# Side-chain changes in a minibinder against a putative pterin-4-alpha-carbinolamine dehydratase

A phenylalanine on one of the target's helices was the only aromatic residue in a site otherwise made of aliphatic, polar and charged side chains. The target was a putative pterin-4-alpha-carbinolamine dehydratase from Flavobacteriales, and the binder was a 63-residue minibinder. All structures and outcomes described here came from computation, and none was measured.

Target sequence: MNRLLSEEEVNQELKKISSSWNIKSKFLERQFVFKNFNDAFNFMKLVSVKCEDLNHHPKWTNVYNKVSVELYTHDLDGLTKKDFELCSFMDETFDKN

Starting binder: MVKLALSDDRYDVYVLRAKKGDEEVLTLVIYDKKTGMYAKPAYYPKDADPKEAAKDALARYLQ

Predicted structure:
Amino acid sequence: MNRLLSEEEVNQELKKISSSWNIKSKFLERQFVFKNFNDAFNFMKLVSVKCEDLNHHPKWTNVYNKVSVELYTHDLDGLTKKDFELCSFMDETFDKN
Amino acid sequence: MVKLALSDDRYDVYVLRAKKGDEEVLTLVIYDKKTGMYAKPAYYPKDADPKEAAKDALARYLQ
Repeated sequence: MNRLLSEEEVNQELKKISSSWNIKSKFLERQFVFKNFNDAFNFMKLVSVKCEDLNHHPKWTNVYNKVSVELYTHDLDGLTKKDFELCSFMDETFDKN
Repeated sequence: MVKLALSDDRYDVYVLRAKKGDEEVLTLVIYDKKTGMYAKPAYYPKDADPKEAAKDALARYLQ
């Protein structure tokens, strides 16, 4: 069951994802920068599959080779494990060999 | 990191390591080159062989 995470739980989850994620107000945020538009768009396409499977979607903006992401669970007015699961998926999708 | 684990004339099967809930899993994503659409992800134990998982995922998808 999806539920709000405590401050301590958020701190523990932050240790499990890229240090490039920041908390701004109540949102997790990160910007991903790609070589070109095609790579940025392909990132969004692959991540969208996970979003649908999880039924959890980011607020995100693509400008050319950049994808800016904000994650938040609106229904619960805070952060949940679904937010962090998407962070991890995005990190793995972006991670280079 | 996303890697191509299996490919034929119609399908590409990508693999990456990601979490499902609290568990690290091997995640398989099938891309249908004819429709341009991704299938729902399939999940396998983190220590599964990527190529065998990809074969299994594609076989189950095509049933």

In the starting model, binder Leu16 and Ala18 rested on that phenylalanine, Phe89, while binder Val2, Val29 and Tyr38 gathered around target Leu46. Binder Lys40, Pro41 and Tyr43 met target Asp53, and binder Asp22 formed a salt bridge with target Lys81. Each mutant was made from the best design so far and compared with it.

## Tyrosine in place of Met1

What tyrosine in place of binder Met1 did to predicted binding was reduce it sharply from that of the starting design. Met1, in the N-terminal loop, had made backbone hydrogen bonds with target Glu92 and lain against target Asp95, Lys96 and Asn97. The mutant could not be placed reliably on the target. A rigid ring may have fitted this spot less well than a flexible chain.

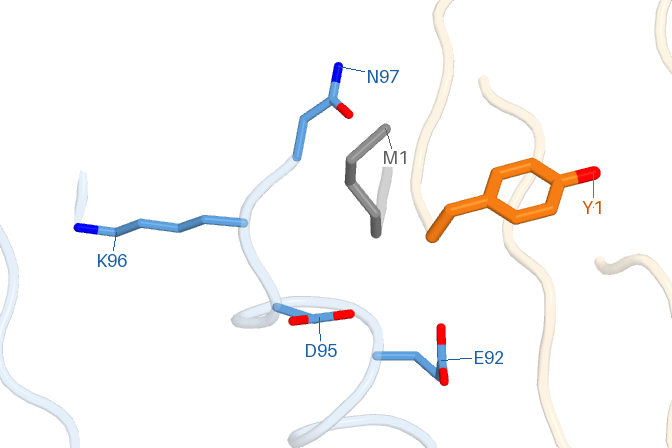
Tyrosine (orange) in place of binder Met1 (gray), overlaid on the earlier design's pose, with target Glu92, Asp95, Lys96 and Asn97 in blue. Dashes in these pictures mark polar contacts in a single prediction; the discussion ignores those that don't recur across predictions.

## Glutamate in place of Pro41

Owing to glutamate in place of binder Pro41, the modelled complex weakened greatly. The proline had sat in a loop against target Val49 and Asp53, and no dependable arrangement emerged without it. Its ring probably held the loop in shape, and an acid beside Asp53 may have added repulsion.

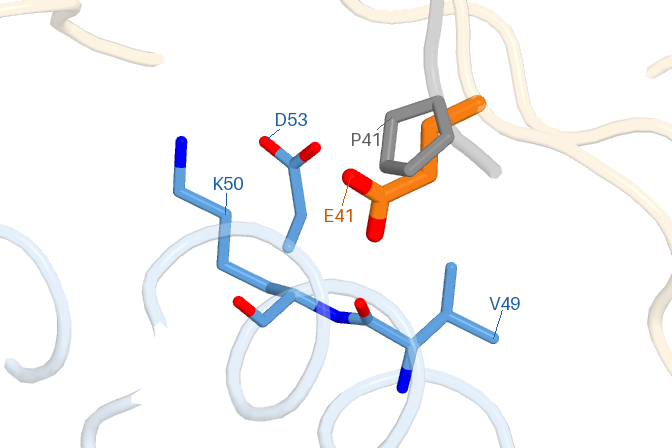
Glutamate in place of binder Pro41, overlaid on the earlier pose, with target Val49, Lys50 and Asp53.

## Histidine in place of Lys40

Histidine in place of binder Lys40: a far worse binder, by prediction. The lysine had leaned on target Asp53 from its loop, whereas the mutant's position on the target was uncertain. Histidine is shorter and mostly neutral, so it may have lacked the reach or charge that suited this acidic neighbor.

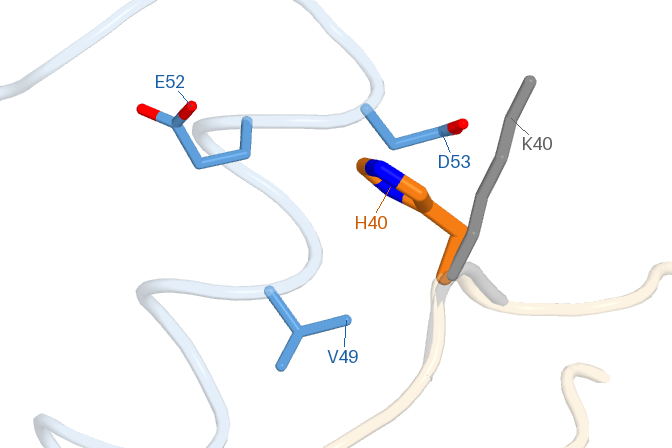
Histidine in place of binder Lys40, overlaid on the earlier pose, with target Val49, Glu52 and Asp53.

## Methionine in place of Ala18

In simulations of the complex, the mutant with methionine in place of binder Ala18 was predicted to bind much less favorably than the best design so far. Ala18, on the second strand, had touched target Phe89, and the mutant yielded no trustworthy complex. A methyl group can let a strand approach an aromatic ring closely, and there was probably too little room for methionine.

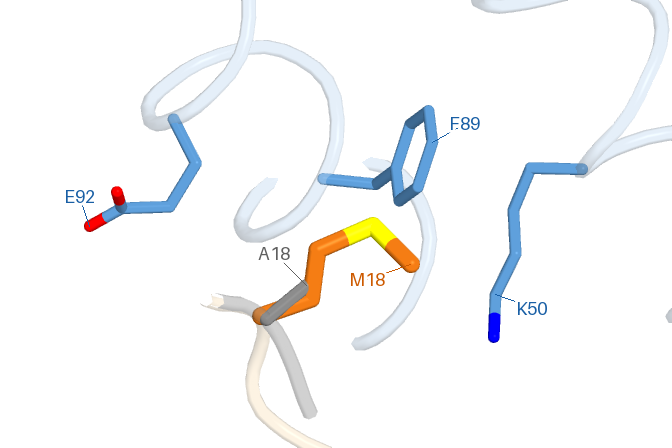
Methionine in place of binder Ala18, overlaid on the earlier pose, with target Lys50, Phe89 and Glu92.

## Arginine in place of Val2

The binder with arginine in place of Val2 was predicted to fall far short of the best design so far. This loop valine had nestled against target Leu46 and Thr93. With arginine the binding mode was unresolved, plausibly because a long, charged side chain was costly to bury beside a leucine.

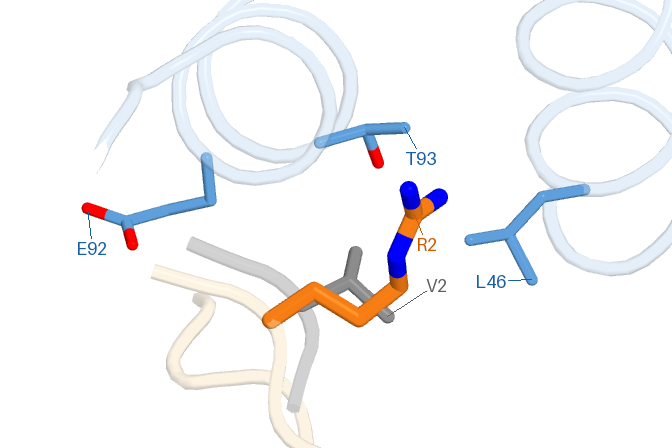
Arginine in place of binder Val2, overlaid on the earlier pose, with target Leu46, Glu92 and Thr93.

## Alanine in place of Pro41

Swapping in alanine in place of Pro41 left the binder much weaker in prediction. The proline's contacts with target Val49 and Asp53 gave way to an uncertain placement. Alanine is small and uncharged, so repulsion alone could not explain this position's sensitivity. Loss of the ring's shape and backbone restraint was the likelier common cause.

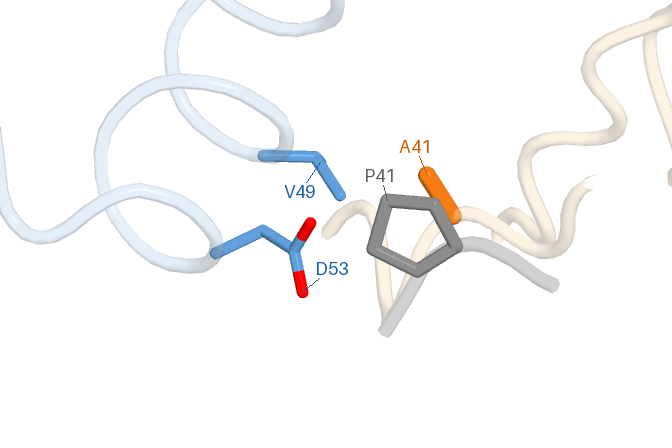
Alanine in place of binder Pro41, with target Val49 and Asp53.

## Aspartate in place of Gly21

The effect of aspartate in place of binder Gly21 was to improve computed binding, and the change was carried forward. Both residues made a backbone hydrogen bond to target Glu85, and the aspartate also brought a negative charge near that acid. These contacts did not explain the gain, though replacing a flexible glycine may have steadied the loop.

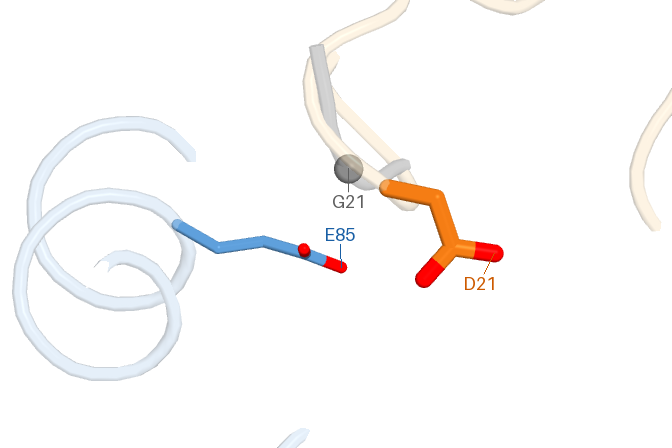
Aspartate in place of binder Gly21, with target Glu85.

## Arginine in place of Lys19

With arginine in place of binder Lys19, the predicted complex strengthened, and the change was kept alongside Asp21. The lysine, on the second strand, had sat near the like charge of target Lys16. Arginine shared that drawback but packed against target Lys16 and Ser88 and made a backbone hydrogen bond to Ser88. Binder Ala18 also gained contact with target Glu92, as did binder Lys20 with target Glu85, suggesting a closer fit along the strand.

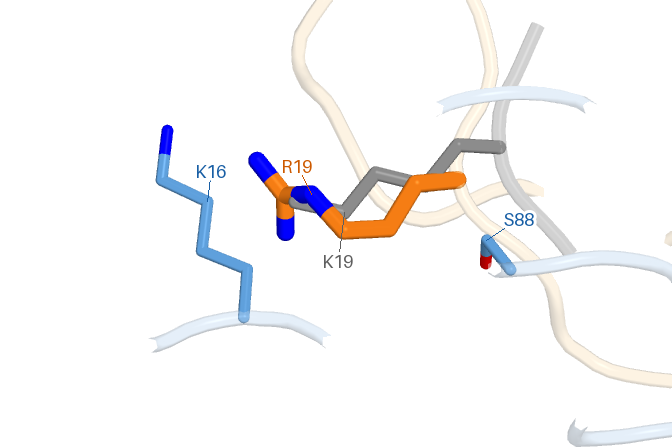
Arginine in place of binder Lys19, with target Lys16 and Ser88.

## Leucine in place of Val2

Leucine in place of binder Val2: a better predicted binder, so Leu2 joined Asp21 and Arg19. By this stage the valine had been touching only target Thr93. Leucine reached target Leu46 instead and took over from binder Met1 a backbone-to-backbone hydrogen bond with target Glu92, while binder Tyr38 gained contact with target Asn42. Given the result with arginine here, extra length seemed useful when it was nonpolar.

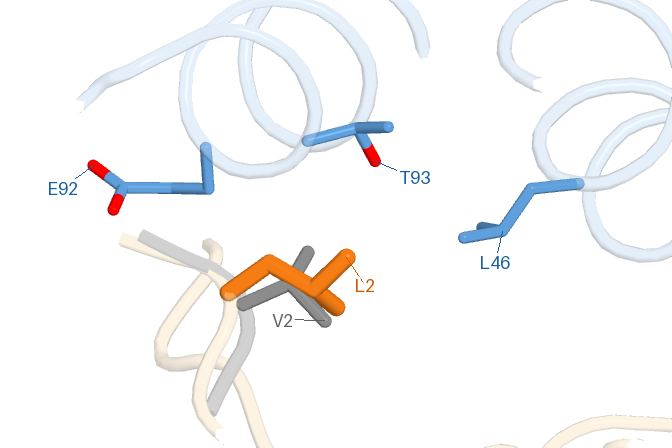
Leucine in place of binder Val2, with target Leu46, Glu92 and Thr93.

## Phenylalanine in place of Tyr38

In simulations, the mutant with phenylalanine in place of binder Tyr38 was predicted to bind less favorably than the best design so far. The tyrosine, on the fourth strand, had lain across target Lys45, Leu46 and Val49 and hydrogen-bonded to target Asn42. Phenylalanine kept the rest of the packing but lost all contact with Asn42, which suggested that the hydroxyl was a useful anchor.

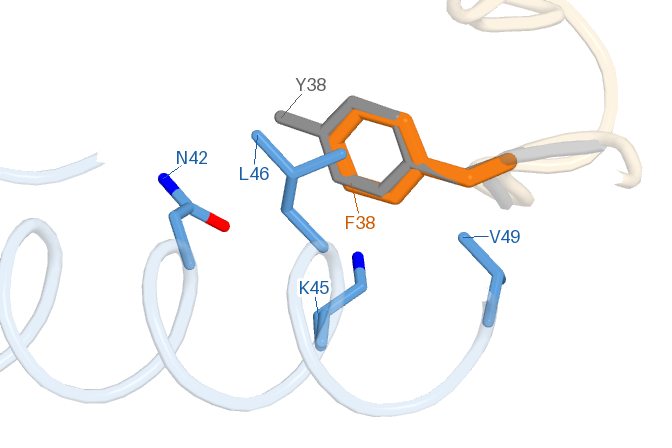
Phenylalanine in place of binder Tyr38, with target Asn42, Lys45, Leu46 and Val49.

## Tyrosine in place of Pro41

The binder with tyrosine in place of Pro41 trailed the best design so far by a wide margin in the predictions. Where proline had fitted against target Val49 and Asp53, tyrosine gave no credible docking. Its larger surface apparently could not substitute for a compact ring tied into the backbone.

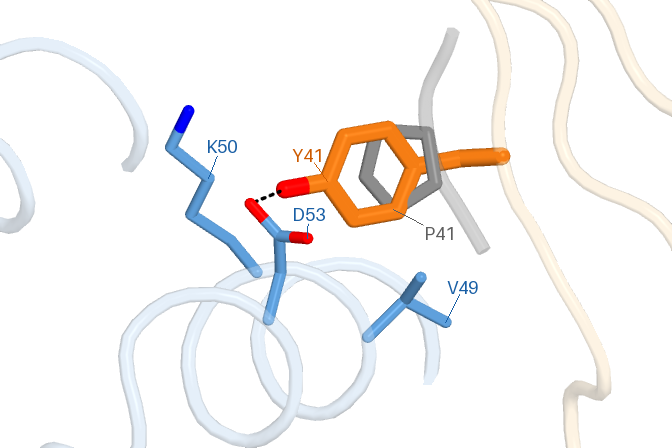
Tyrosine in place of binder Pro41, with target Val49, Lys50 and Asp53.

## Arginine in place of Met1

Putting arginine in place of Met1 left the binder with much weaker expected binding. Methionine had retained a backbone hydrogen bond to target Glu92 and contact with target Lys96 and Asn97, but the mutant had no well-defined position. Positive charge near Lys96 may have contributed, although neutral tyrosine had also fared badly here.

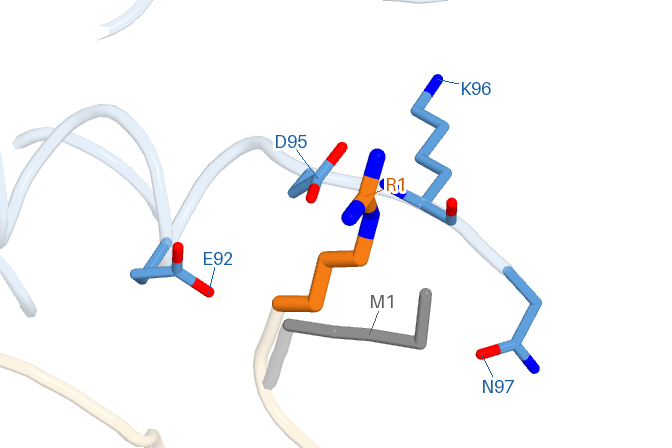
Arginine in place of binder Met1, overlaid on the earlier pose, with target Glu92, Asp95, Lys96 and Asn97.

## Tryptophan in place of Arg19

What tryptophan in place of binder Arg19 did to predicted binding was essentially nothing, and arginine stayed. Tryptophan preserved the packing against target Lys16 and Ser88 and the backbone hydrogen bond to Ser88. It removed the like-charge pairing with Lys16, but binder Ala18 lost contact with target Glu92. Packing by a large, flat-ended side chain may have mattered more here than charge.

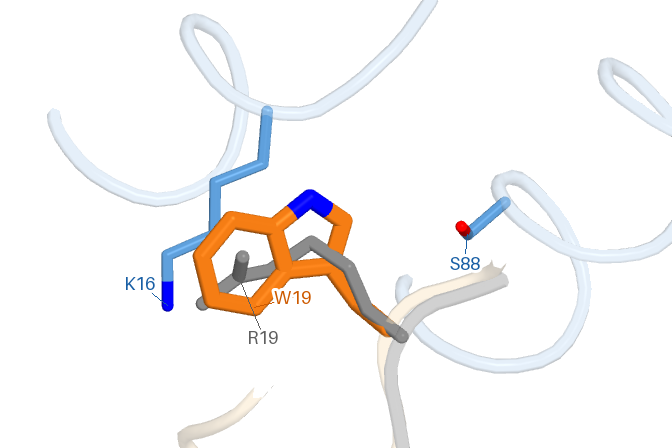
Tryptophan in place of binder Arg19, with target Lys16 and Ser88.

## Histidine in place of Lys3

With histidine in place of binder Lys3, the modelled complex held about as well as before, and the change was not kept. The lysine, on the first strand, had only grazed target Asn97, and histidine made no lasting contact with the target. There was probably little to lose at so peripheral a position.

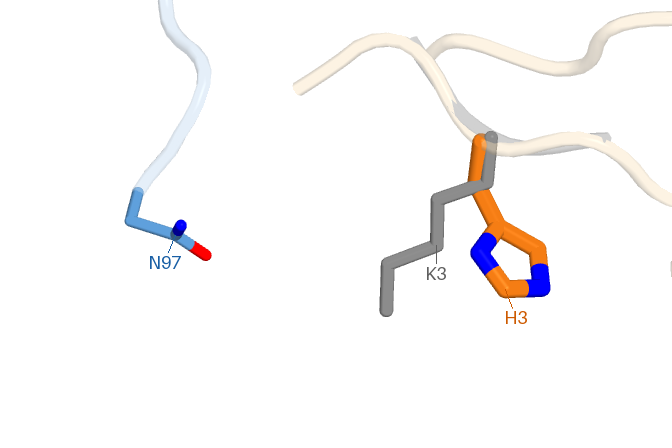
Histidine in place of binder Lys3, with target Asn97.

## Lysine in place of Met1

Lysine in place of binder Met1: a far poorer binder in the computed comparison. Methionine had engaged target Glu92, Lys96 and Asn97, while this mutant could not be positioned with confidence. Lysine is also unbranched and flexible, so flexibility alone seemed insufficient. Taken with tyrosine and arginine, it suggested a need for a chain both slender and uncharged.

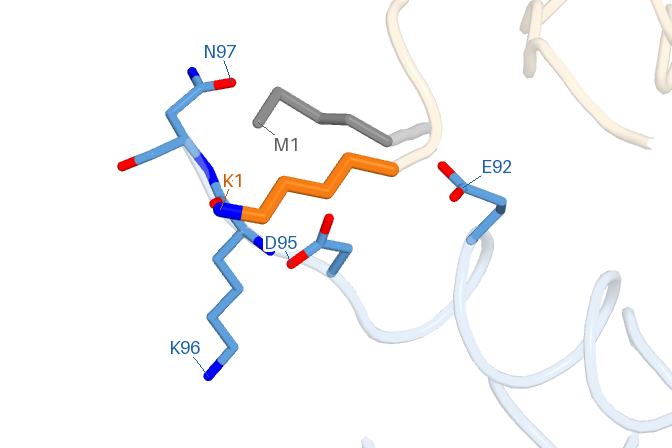
Lysine in place of binder Met1, overlaid on the earlier pose, with target Glu92, Asp95, Lys96 and Asn97.

## Tryptophan in place of Pro41

When simulated with the target, the mutant with tryptophan in place of binder Pro41 had far less favorable predicted binding than the best design so far. No reliable arrangement replaced the proline's fit against target Val49 and Asp53. The bulky indole may have crowded the helix, but loss of proline itself was the simplest explanation that also covered glutamate, alanine and tyrosine.

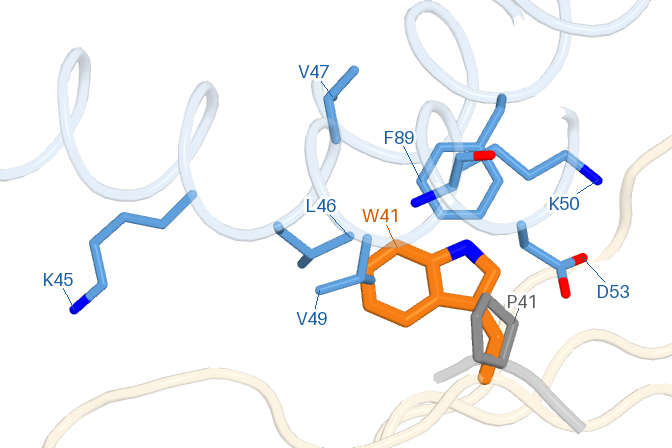
Tryptophan in place of binder Pro41, overlaid on the earlier pose, with target residues including Leu46, Val49, Lys50, Asp53 and Phe89.

## Histidine in place of Tyr38

The binder with histidine in place of Tyr38 was predicted to underperform the best design so far severely. Like phenylalanine, histidine still touched target Lys45, Leu46 and Val49 but lost the hydrogen bond and packing with target Asn42. Its larger penalty may have arisen because a smaller, more polar ring covered the nonpolar patch poorly.

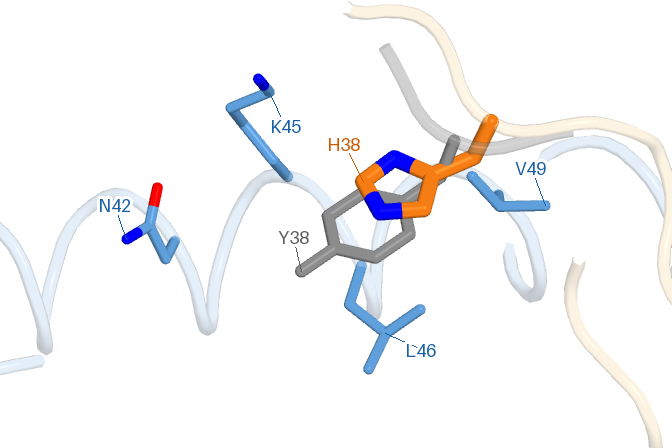
Histidine in place of binder Tyr38, with target Asn42, Lys45, Leu46 and Val49.

## Proline in place of Gly36

Swapping in proline in place of Gly36 left the design a weaker predicted binder. The glycine, on the binder's fourth strand, had made a backbone hydrogen bond to target Lys45, whereas proline held no consistent contact with the target. Its restricted backbone may have been unable to adopt the geometry that the bond required.

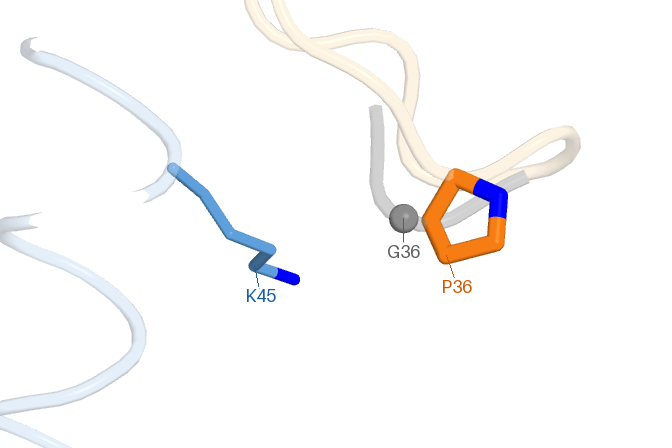
Proline in place of binder Gly36, with target Lys45.

## The final design

The best design overall combined leucine in place of Val2, arginine in place of Lys19 and aspartate in place of Gly21. It was predicted to bind far better than the start, and its interface was modelled with confidence.

Final binder: MLKLALSDDRYDVYVLRARKDDEEVLTLVIYDKKTGMYAKPAYYPKDADPKEAAKDALARYLQ

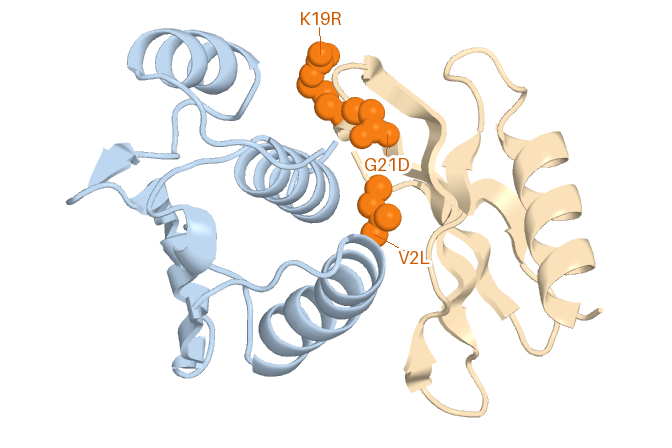
The whole final complex, with the target in pale blue, the binder in pale orange and the side chains that differ from the start as orange spheres.

## What this target wanted from a binder

The predictions favored well-fitted nonpolar cover for target Leu46, Val49 and Phe89. On the binder, that meant leucine at position 2, a small alanine at 18, and tyrosine at 38, whose ring covered the helix while its hydroxyl reached target Asn42. Binder Leu16 and Val29 shared in this packing but were never varied. Also untested were binder Tyr43, hydrogen-bonded to target Lys50 and Asp53, and binder Asp22, paired with target Lys81.

Around that center, the models preferred binder Met1 near the target's C-terminus and binder Lys40 and Pro41 against target Asp53. They favored glycine at binder position 36, aspartate over glycine at 21, and a large side chain at 19, where arginine and tryptophan served about equally.

The predictions argued against replacing binder Pro41 or Met1, putting positive charge at position 2, adding bulk at 18, using proline at 36 or histidine at 40, and giving up either the hydroxyl or the benzene ring at 38. Nearby like charges were not in themselves a reason to reject a change, since binder Arg19 and Asp21 each improved predicted binding while sitting close to one.